# Mutations in a nanobody designed against bacterial GrpE

Target, bacterial GrpE protein: MSKKHMKGNGGEVPENSEMSGSEELVAVEPGEPDYRELLARKEEELKQSQDRLLRMAAELDNTRKRLEREKSEGIAYANEGLMKDLLPVLDNLERALEHSENEADCGSLVEGVRMTLKGFLDSLARFGCTPFESVGNAFDPNFHEAVMQEEVADYPERTVIREFQKGYTLKERLLRPAMVVVSKAAGDT

Starting nanobody (VHH): QVQLVESGGGLVQAGGSLRLSCAASGRASDIYLYGWFRQAPGKERESVAAILVDTGSAHYADSVKGRFTISRDNSKNTVYLQMNSLKPEDTAVYYCAAKLPRPGGGYNGEFYWGQGTQVTVSS

A model of the two together, with the target as the first chain:
């Protein structure tokens, strides 16, 4: 029940007591349907349903706009943690270059570069980016891109025999295939 | 869609030199790998050299290592093969090849091929 026009059937109602096909919000006289009251009730139910639909549509639109902003910001700043982790690697490379100006022996510089490379790989691994080994394995087009082929008698065919560029995965996805040389059967048979 | 045009082939005496060029057009900026291949009469096409666009790393077949050099122009749409100390067995049609990402994504696309340029090395 909802009677904005009629103090509906809510609380106290100082109405005439007698009803003979009356306009009560519910059928109080069991003798005859009041189609005018039924129509009014259905019209009010329709209006409430339409209002609720419009309100839901507005809420959906607002939610969509908010989620699009959150998605856009998430994408724009997704790399911030990685960038922060890589800054110490850059600092270490700068220090290594400064030490080369001090006539340090080549062994000390090589070790500094090796330690920096390890730090870089460790940072990538913390974000799920890791290299994979390719040489000696069977060629797999899901991980390798064959850039050259060579006839090699000592290898099974379709085996990775050299690696031009190391491949990496990001979590469960291939980020970059290894660029490799693959063996081709020498035709011994 | 990319187009590759080789030039610089010809006839040369053993021990001589030639420089092949390959000009790429169309989607040339999407190329990630260039290669030179060759095919002598009656033989299968073989890899000669390859260069990765992003690192500039170059790789060579053992038969040409030390004699041939693959390189790219800094403008990035032309690749070269400098061939020195040429031998009669280097006689072949030389093809420029390139790889681009597939339209659906990723790697292991097919090579796009040029028409080839003849190199003949006389003894």
């Amino acid at each position: 029940m909802s009677k904005k026009h009629m103090k509906g059937n809510g609380g106290e109602v100082p109405e005439n007591s007698e009803m003979s096909g009356s306009e009560e919000l519910v059928a109080v006289e069991p003798g005859e349907p009041d189609y005018r009251e039924l129509l009014a009730r259905k019209e009010e139910e329709l209006k409430q349903s339409q209002d609720r639909l419009l309100r839901m549509a507005a809420e959906l639109d607002n939610t969509r706009k908010r989620l699009e902003r959150e998605k856009s910001e998430g994408i724009a700043y997704a790399n911030e943690g990685l960038m922060k982790d890589l800054l110490p690697v850059l600092d270490n490379l700068e220090r290594a270059l400064e030490h080369s100006e001090n006539e340090a022996d080549c062994g000390s510089l090589v070790e500094g570069v090796r330690m920096t490379l390890k730090g870089f790989l460790d940072s990538l691994a913390r974000f799920g980016c890791t290299p994979f080994e390719s040489v000696g394995n069977a060629f797999d087009p899901n991980f390798h891109e064959a850039v050259m082929q060579e006839e090699v008698a000592d290898y099974p065919e379709r085996t990775v025999i050299r690696e031009f560029q190391k491949g990496y995965t990001l979590k469960e996805r291939l980020l970059r295939p290894a660029m490799v040389v693959v063996s081709k059967a020498a035709g011994d048979t | 869609q990319v187009q590759l045009v080789e030039s610089g082939g010809g006839l040369v005496q053993a021990g001589g030199s030639l420089r092949l060029s390959c000009a790429a057009s169309g989607r040339a900026s999407d190329i990630y790998l260039y290669g030179w291949f060759r095919q002598a009469p009656g033989k299968e096409r073989e890899s000669v050299a390859a260069i990765l666009v992003d690192t500039g790393s170059a790789h060579y077949a053992d038969s040409v290592k030390g004699r041939f050099t693959i390189s790219r122009d800094n403008s990035k749409n032309t690749v070269y093969l400098q061939m020195n100390s040429l031998k009669p067995e280097d006689t072949a049609v030389y093809y420029c090849a390139a790889k681009l990402p597939r339209p659906g994504g990723g790697y292991n696309g097919e090579f796009y091929w040029g028409q080839g340029t003849q190199v003949t090395v006389s003894s």

The site lay mainly on β-strands of GrpE and their adjoining loops. It offered nonpolar side chains (Val147, Met148, Phe164, Pro177, Met179) alongside the charged Glu145 and Arg162. Residues are numbered sequentially along each chain, not by an antibody scheme.

All structures and changes in binding were computed, and none was checked by measurement. Each variant was made from, and compared with, the best design up to that point, called the parent. Mutations always refer to the nanobody.

## 1. p.His59Ala + p.Lys99His + p.Tyr107Leu

This variant was predicted to be very harmful. In the parent, CDR2 His59 hydrogen-bonded to GrpE Arg162 and lay against Phe164. In CDR3, Lys99 formed a salt bridge with GrpE Glu145, and Tyr107 covered Pro177 and Met179. The variant could not be placed reliably on the target, and no single mutation could be blamed.

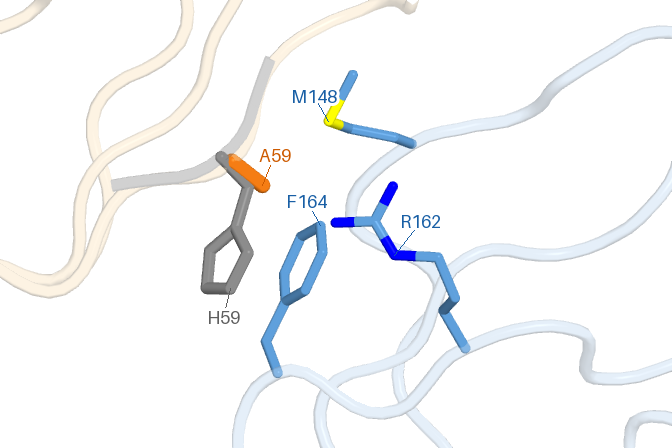
p.His59Ala, overlaid on the parent's pose near GrpE Met148, Arg162 and Phe164, with the old side chain gray, the new one orange and target residues blue. Throughout, dashed lines are the polar contacts of just the one model drawn; the description keeps to bonds found in a majority of the models.

## 2. p.Leu52Ile

This CDR2 mutation was predicted to be harmless but brought no gain. Isoleucine met GrpE Gln165 and Met179 just as leucine had, suggesting that either branching pattern fitted. The parent was kept.

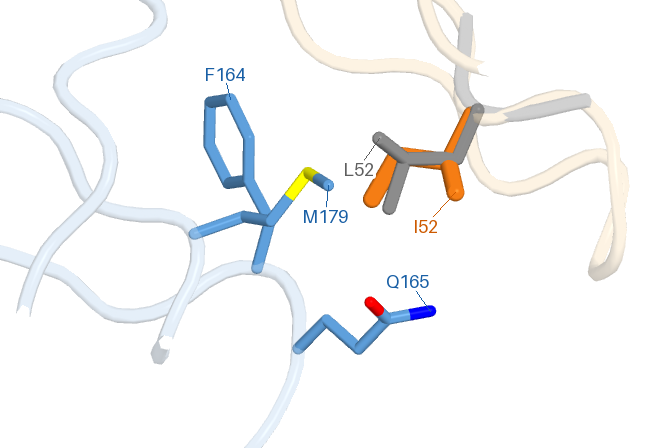
p.Leu52Ile beside GrpE Phe164, Gln165 and Met179.

## 3. p.Asn108Ala

The prediction for this CDR3 mutation was neutral, and it was not retained. Asn108 had hydrogen-bonded to the backbone of GrpE Pro141 and His144, and through its own backbone to Glu145. Alanine kept only the packing against Glu145, while nanobody Leu33 and Ala50 gained contact with GrpE Phe164. The lost bonds were apparently worth little, or were offset.

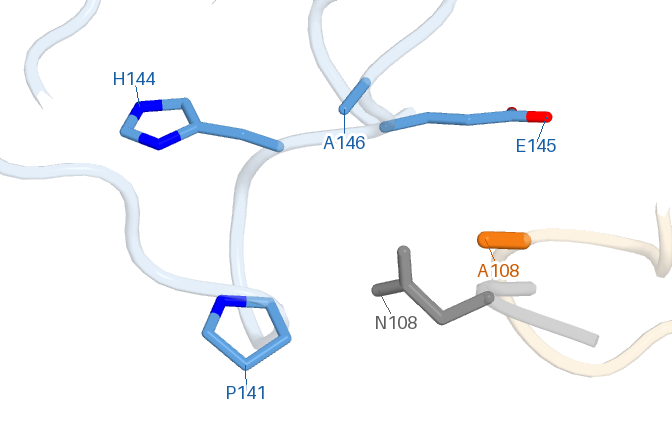
p.Asn108Ala beside GrpE Pro141, His144 and Glu145.

## 4. p.Leu33Phe + p.Leu52Thr

Together these were predicted to be harmless, without displacing the parent. In CDR1, Phe33 kept leucine's contact with GrpE Val147 and also reached Met179. The smaller Thr52 lost Gln165 and only grazed Met179, while nanobody Ala50 met GrpE Phe164. The added ring may have compensated for the shorter side chain.

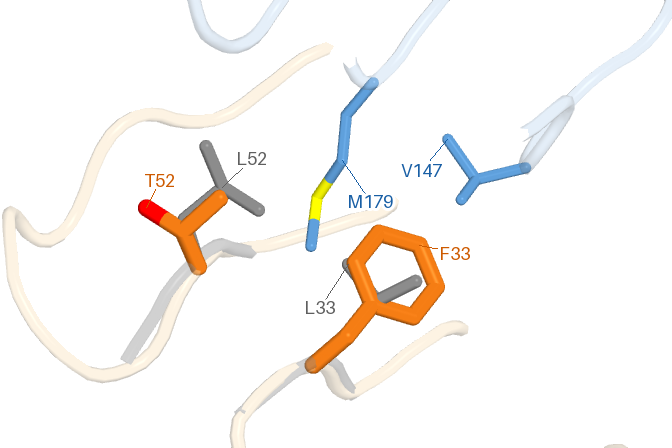
p.Leu33Phe + p.Leu52Thr near GrpE Val147 and Met179, with the parent overlaid on the new pose.

## 5. p.Tyr32Glu

This CDR1 mutation was predicted to be harmless, though no improvement, and was dropped. Tyr32 had hydrogen-bonded to GrpE Glu145 and rested on it and Met179, whereas glutamate put a second negative charge near Glu145. Nanobody Leu52 lost Gln165, and Asn108 lost its bonds to Pro141 and His144. New contacts may have balanced these costs: nanobody Leu33 with Met179, Ala50 with Phe164, and the Asp62 backbone with Glu150.

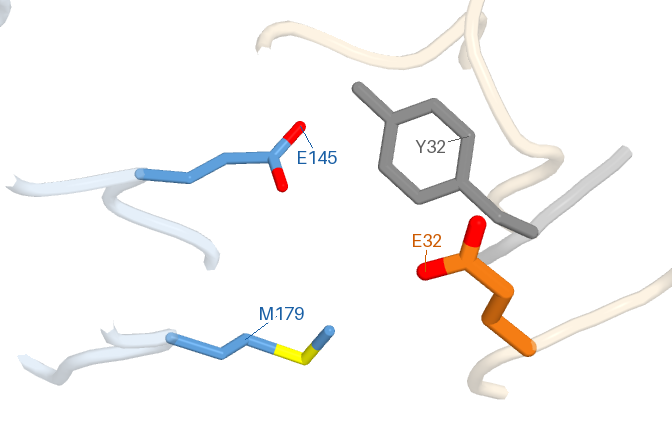
p.Tyr32Glu beside GrpE Glu145 and Met179.

## 6. p.Leu52Tyr

Tyrosine here was predicted to be severely harmful and was discarded. Leucine had fitted against GrpE Gln165 and Met179, but the variant yielded no dependable binding pose. Since isoleucine and, alongside Phe33, threonine had been tolerated, the ring was probably too bulky.

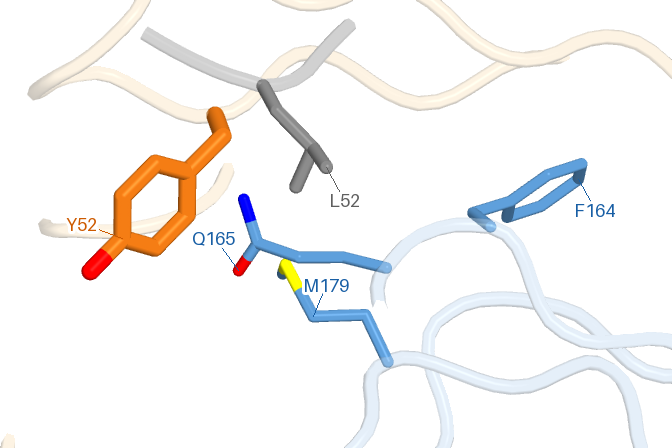
p.Leu52Tyr beside GrpE Phe164, Gln165 and Met179.

## 7. p.Ala50Val + p.Asp54Val

This CDR2 pair was predicted to make little difference, so the parent stood. Val50 extended alanine's contact with GrpE Met148 to Phe164. Val54 gave up aspartate's hydrogen bond to Gln165 and made no lasting contact. The effects may have cancelled, or both may have been small.

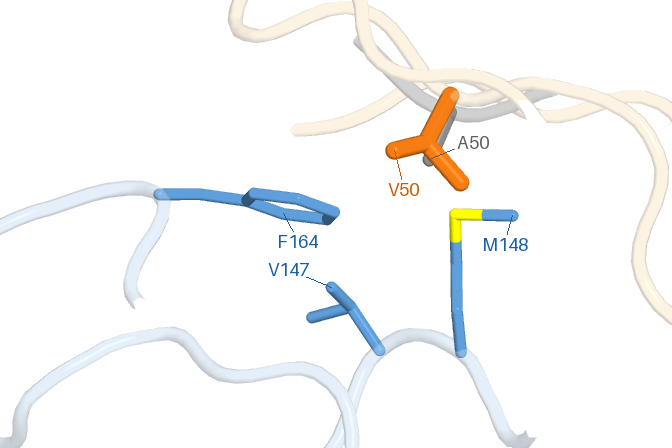
p.Ala50Val beside GrpE Val147, Met148 and Phe164.

## 8. p.His59Tyr + p.Lys99Val

The combination was predicted to be very harmful and was not kept. It replaced the nanobody's partners for GrpE Arg162 and Phe164 (His59) and for Glu145 (Lys99), and no reliable pose emerged. As in variant 1, losing lysine's salt bridge was a plausible cause, but position 59 had also changed both times.

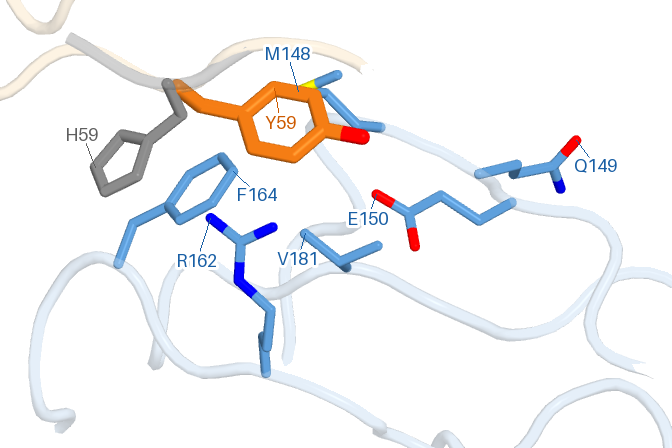
p.His59Tyr, overlaid on the parent's pose near GrpE Met148, Arg162 and Phe164.

## 9. p.Asn108Trp

This mutation was predicted to be helpful and gave the new parent. Tryptophan lost asparagine's bond to GrpE Pro141, kept the bonds to His144 and Glu145, and extended the packing from Glu145 to Leu174 and Pro177. Nanobody Lys99 also settled against Glu145 and Val147, and Ala50 against Phe164. Given the neutral result with alanine, the benefit probably came from the large indole covering additional nonpolar surface.

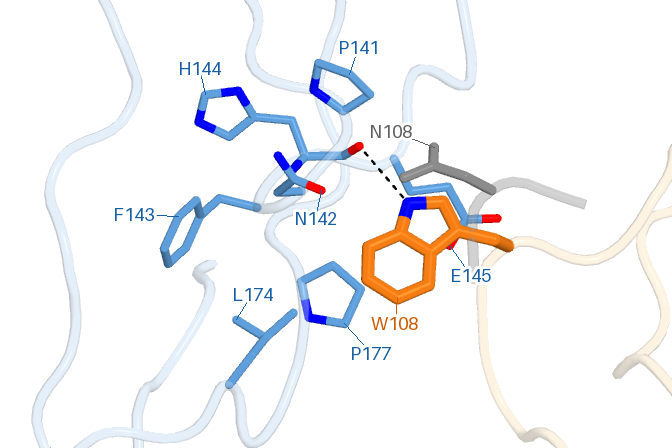
p.Asn108Trp among GrpE Pro141, His144, Glu145, Leu174 and Pro177.

## 10. p.His59Asp

Aspartate at this CDR2 position was predicted to be helpful and was carried forward. In the current parent, His59 only rested on GrpE Phe164. Asp59 preserved that contact and added a salt bridge to Arg162. A negative charge probably suited this spot, particularly as nanobody Lys65 placed another positive charge near the arginine.

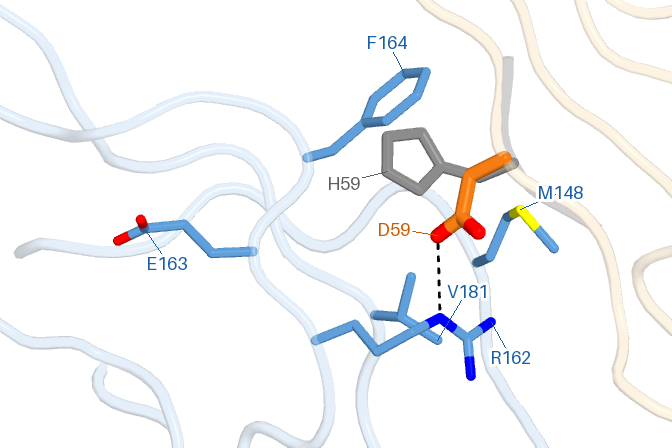
p.His59Asp beside GrpE Met148, Arg162 and Phe164.

## 11. p.Leu33Val + p.Phe111Trp

These two mutations were jointly predicted to be helpful, and both were retained. Leu33 had contacted GrpE Val147 and Phe164, whereas valine merely brushed Val147 and Met179. In CDR3, Trp111 lay on Val147 as phenylalanine had. Nanobody Ser57 gained a hydrogen bond to the GrpE Phe164 backbone, and Lys99 lost contact with Val147. These shifts did not clearly explain the gain or assign it to either mutation.

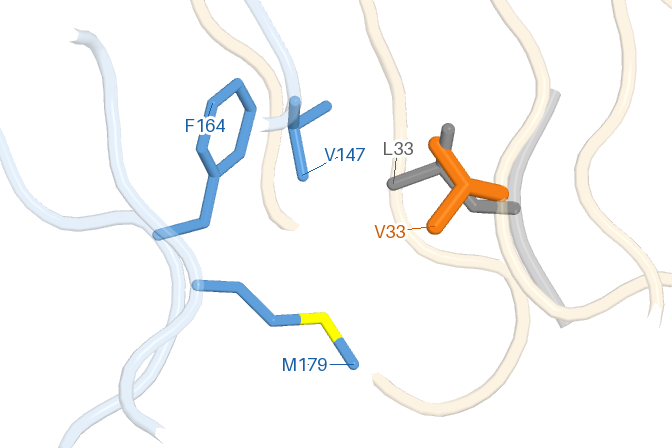
p.Leu33Val beside GrpE Val147, Phe164 and Met179.

## 12. p.Asp30Gly + p.Ser57Ile + p.Pro101Arg

The variant carrying these three was predicted to be helpful and became the parent. In CDR2, Ile57 exchanged serine's hydrogen bond to the GrpE Phe164 backbone for nonpolar contact with that residue. Positions 30 (CDR1) and 101 (CDR3) had no persistent target contact before or after. Covering the aromatic ring may have helped, but changes in loop flexibility or charge could also have contributed.

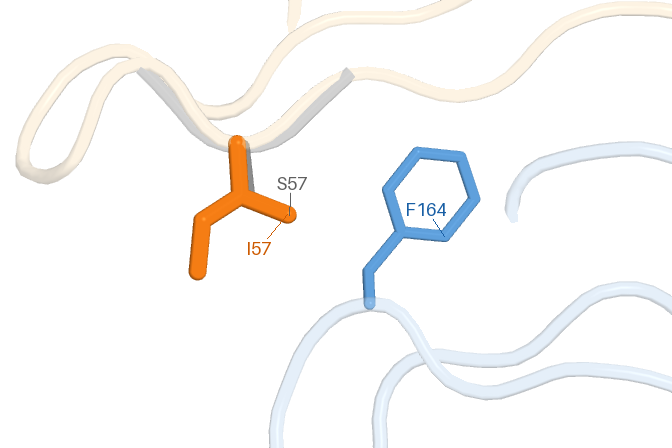
p.Ser57Ile beside GrpE Phe164.

## 13. p.Tyr32Ile + p.Ile57Phe + p.Tyr107Phe

This set was predicted to be strongly harmful, leaving the parent in place. Ile32 kept GrpE Met179 but lost tyrosine's bond and packing with Glu145. Phe57 still met Phe164. Phe107 touched Leu175 and Arg176, where tyrosine had covered Arg176, Pro177 and Met179. Nanobody Val33 gained firmer contact with Val147 and Met179, but Leu52 lost Met179 and Trp108 lost its bonds to His144 and Glu145. CDR3 may have shifted, though the responsible mutation was not isolated.

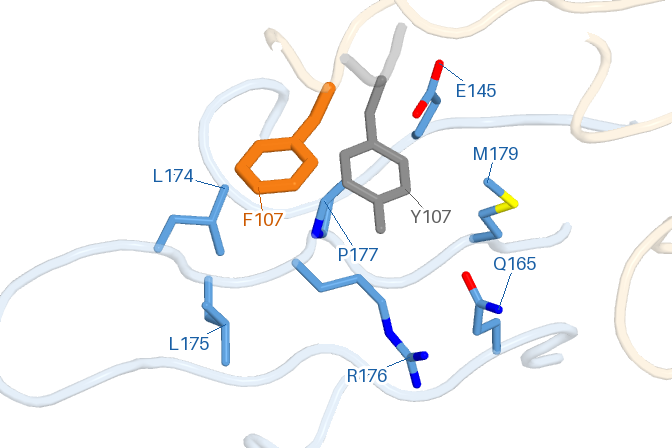
p.Tyr107Phe near GrpE Leu175, Arg176, Pro177 and Met179.

## 14. p.Asp59Ser + p.Gly109Arg

Prediction marked this pair as very harmful, and it was dropped. Ser59 stayed on GrpE Phe164 but reduced the Arg162 salt bridge to a hydrogen bond. In CDR3, Gly109 had scarcely reached Glu145, whereas arginine formed a salt bridge with it and bonded to the Pro141 backbone. Nanobody Val33 gained Val147 and Lys99 bonded to the Ala146 backbone, but Tyr32 lost packing on Glu145, Ile57 lost Phe164, and Asp62 lost its bond to Glu150. The new contacts evidently did not compensate, and either mutation could have been at fault.

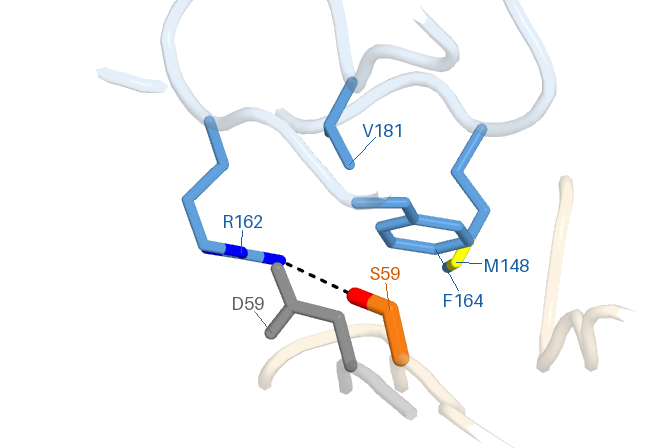
p.Asp59Ser beside GrpE Met148, Arg162 and Phe164.

## 15. p.Asp59Thr

Threonine was predicted to be harmful and was not adopted. It kept GrpE Phe164, but a hydrogen bond replaced aspartate's salt bridge and packing with Arg162. Nanobody Asp62, in the framework, formed its own salt bridge to Arg162, and Lys99 regained Val147, without making up the loss. This single mutation supported the value of a negative charge at position 59 itself.

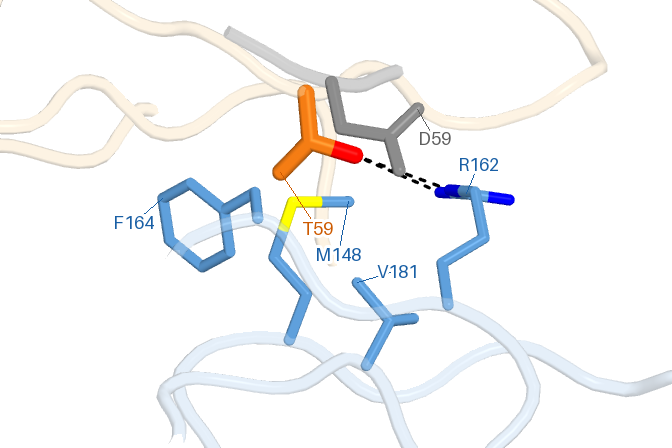
p.Asp59Thr beside GrpE Met148, Arg162 and Phe164.

## 16. p.Tyr32Ser

This CDR1 mutation was predicted to be highly harmful, and the parent was kept. Serine maintained none of tyrosine's contacts with GrpE Glu145 and Met179, apparently being too short. Nanobody Ile57 also lost Phe164, and Asp59 its packing on Arg162. Glutamate had been tolerated in the starting design, so dependence on tyrosine may have varied with the surrounding residues.

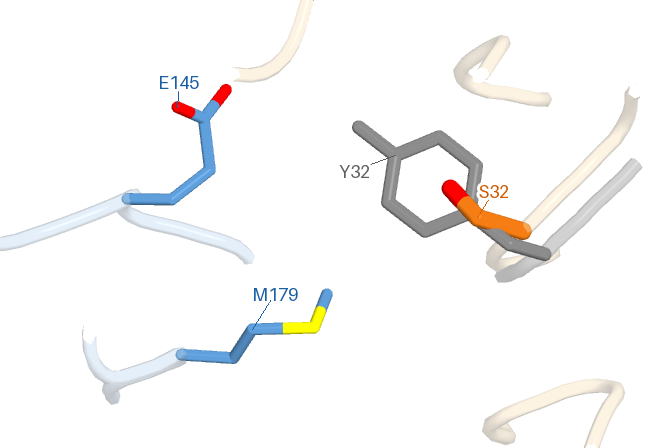
p.Tyr32Ser beside GrpE Glu145 and Met179.

## What GrpE wants from a binder

Variant 12 was the best design overall, with a confidently modelled interface and predicted binding far better than the start. It carried p.Asp30Gly + p.Leu33Val + p.Ser57Ile + p.His59Asp + p.Pro101Arg + p.Asn108Trp + p.Phe111Trp.

Final nanobody: QVQLVESGGGLVQAGGSLRLSCAASGRASGIYVYGWFRQAPGKERESVAAILVDTGIADYADSVKGRFTISRDNSKNTVYLQMNSLKPEDTAVYYCAAKLRRPGGGYWGEWYWGQGTQVTVSS

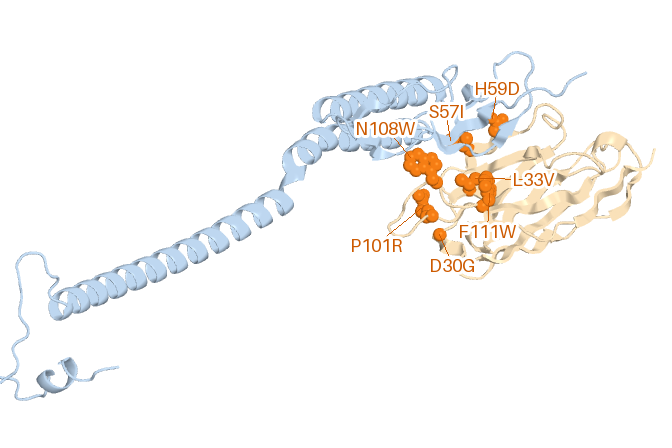
The final complex, with GrpE pale blue, the nanobody pale orange and side chains differing from the start as orange spheres.

The predictions favored nonpolar coverage of the site together with complementary charges. The clearest preferences were tryptophan at nanobody position 108, reaching GrpE Leu174 and Pro177, and aspartate at 59, facing Arg162. In the later design they also favored Tyr32 against GrpE Glu145 and Met179, while position 52 suited a medium aliphatic side chain.

Other nanobody contacts appeared worth preserving, although none was tested alone: Lys99 with Glu145, Tyr107 with Pro177 and Met179, Ile57 with Phe164, Ala50 with Met148 and Phe164, and Trp111 with Val147.

The predictions argued against tyrosine at 52, serine at 32, exchanging Asp59 for a small neutral residue, and replacing residues 59 and 99 together. An added salt bridge elsewhere did not rescue variants that had given up established contacts.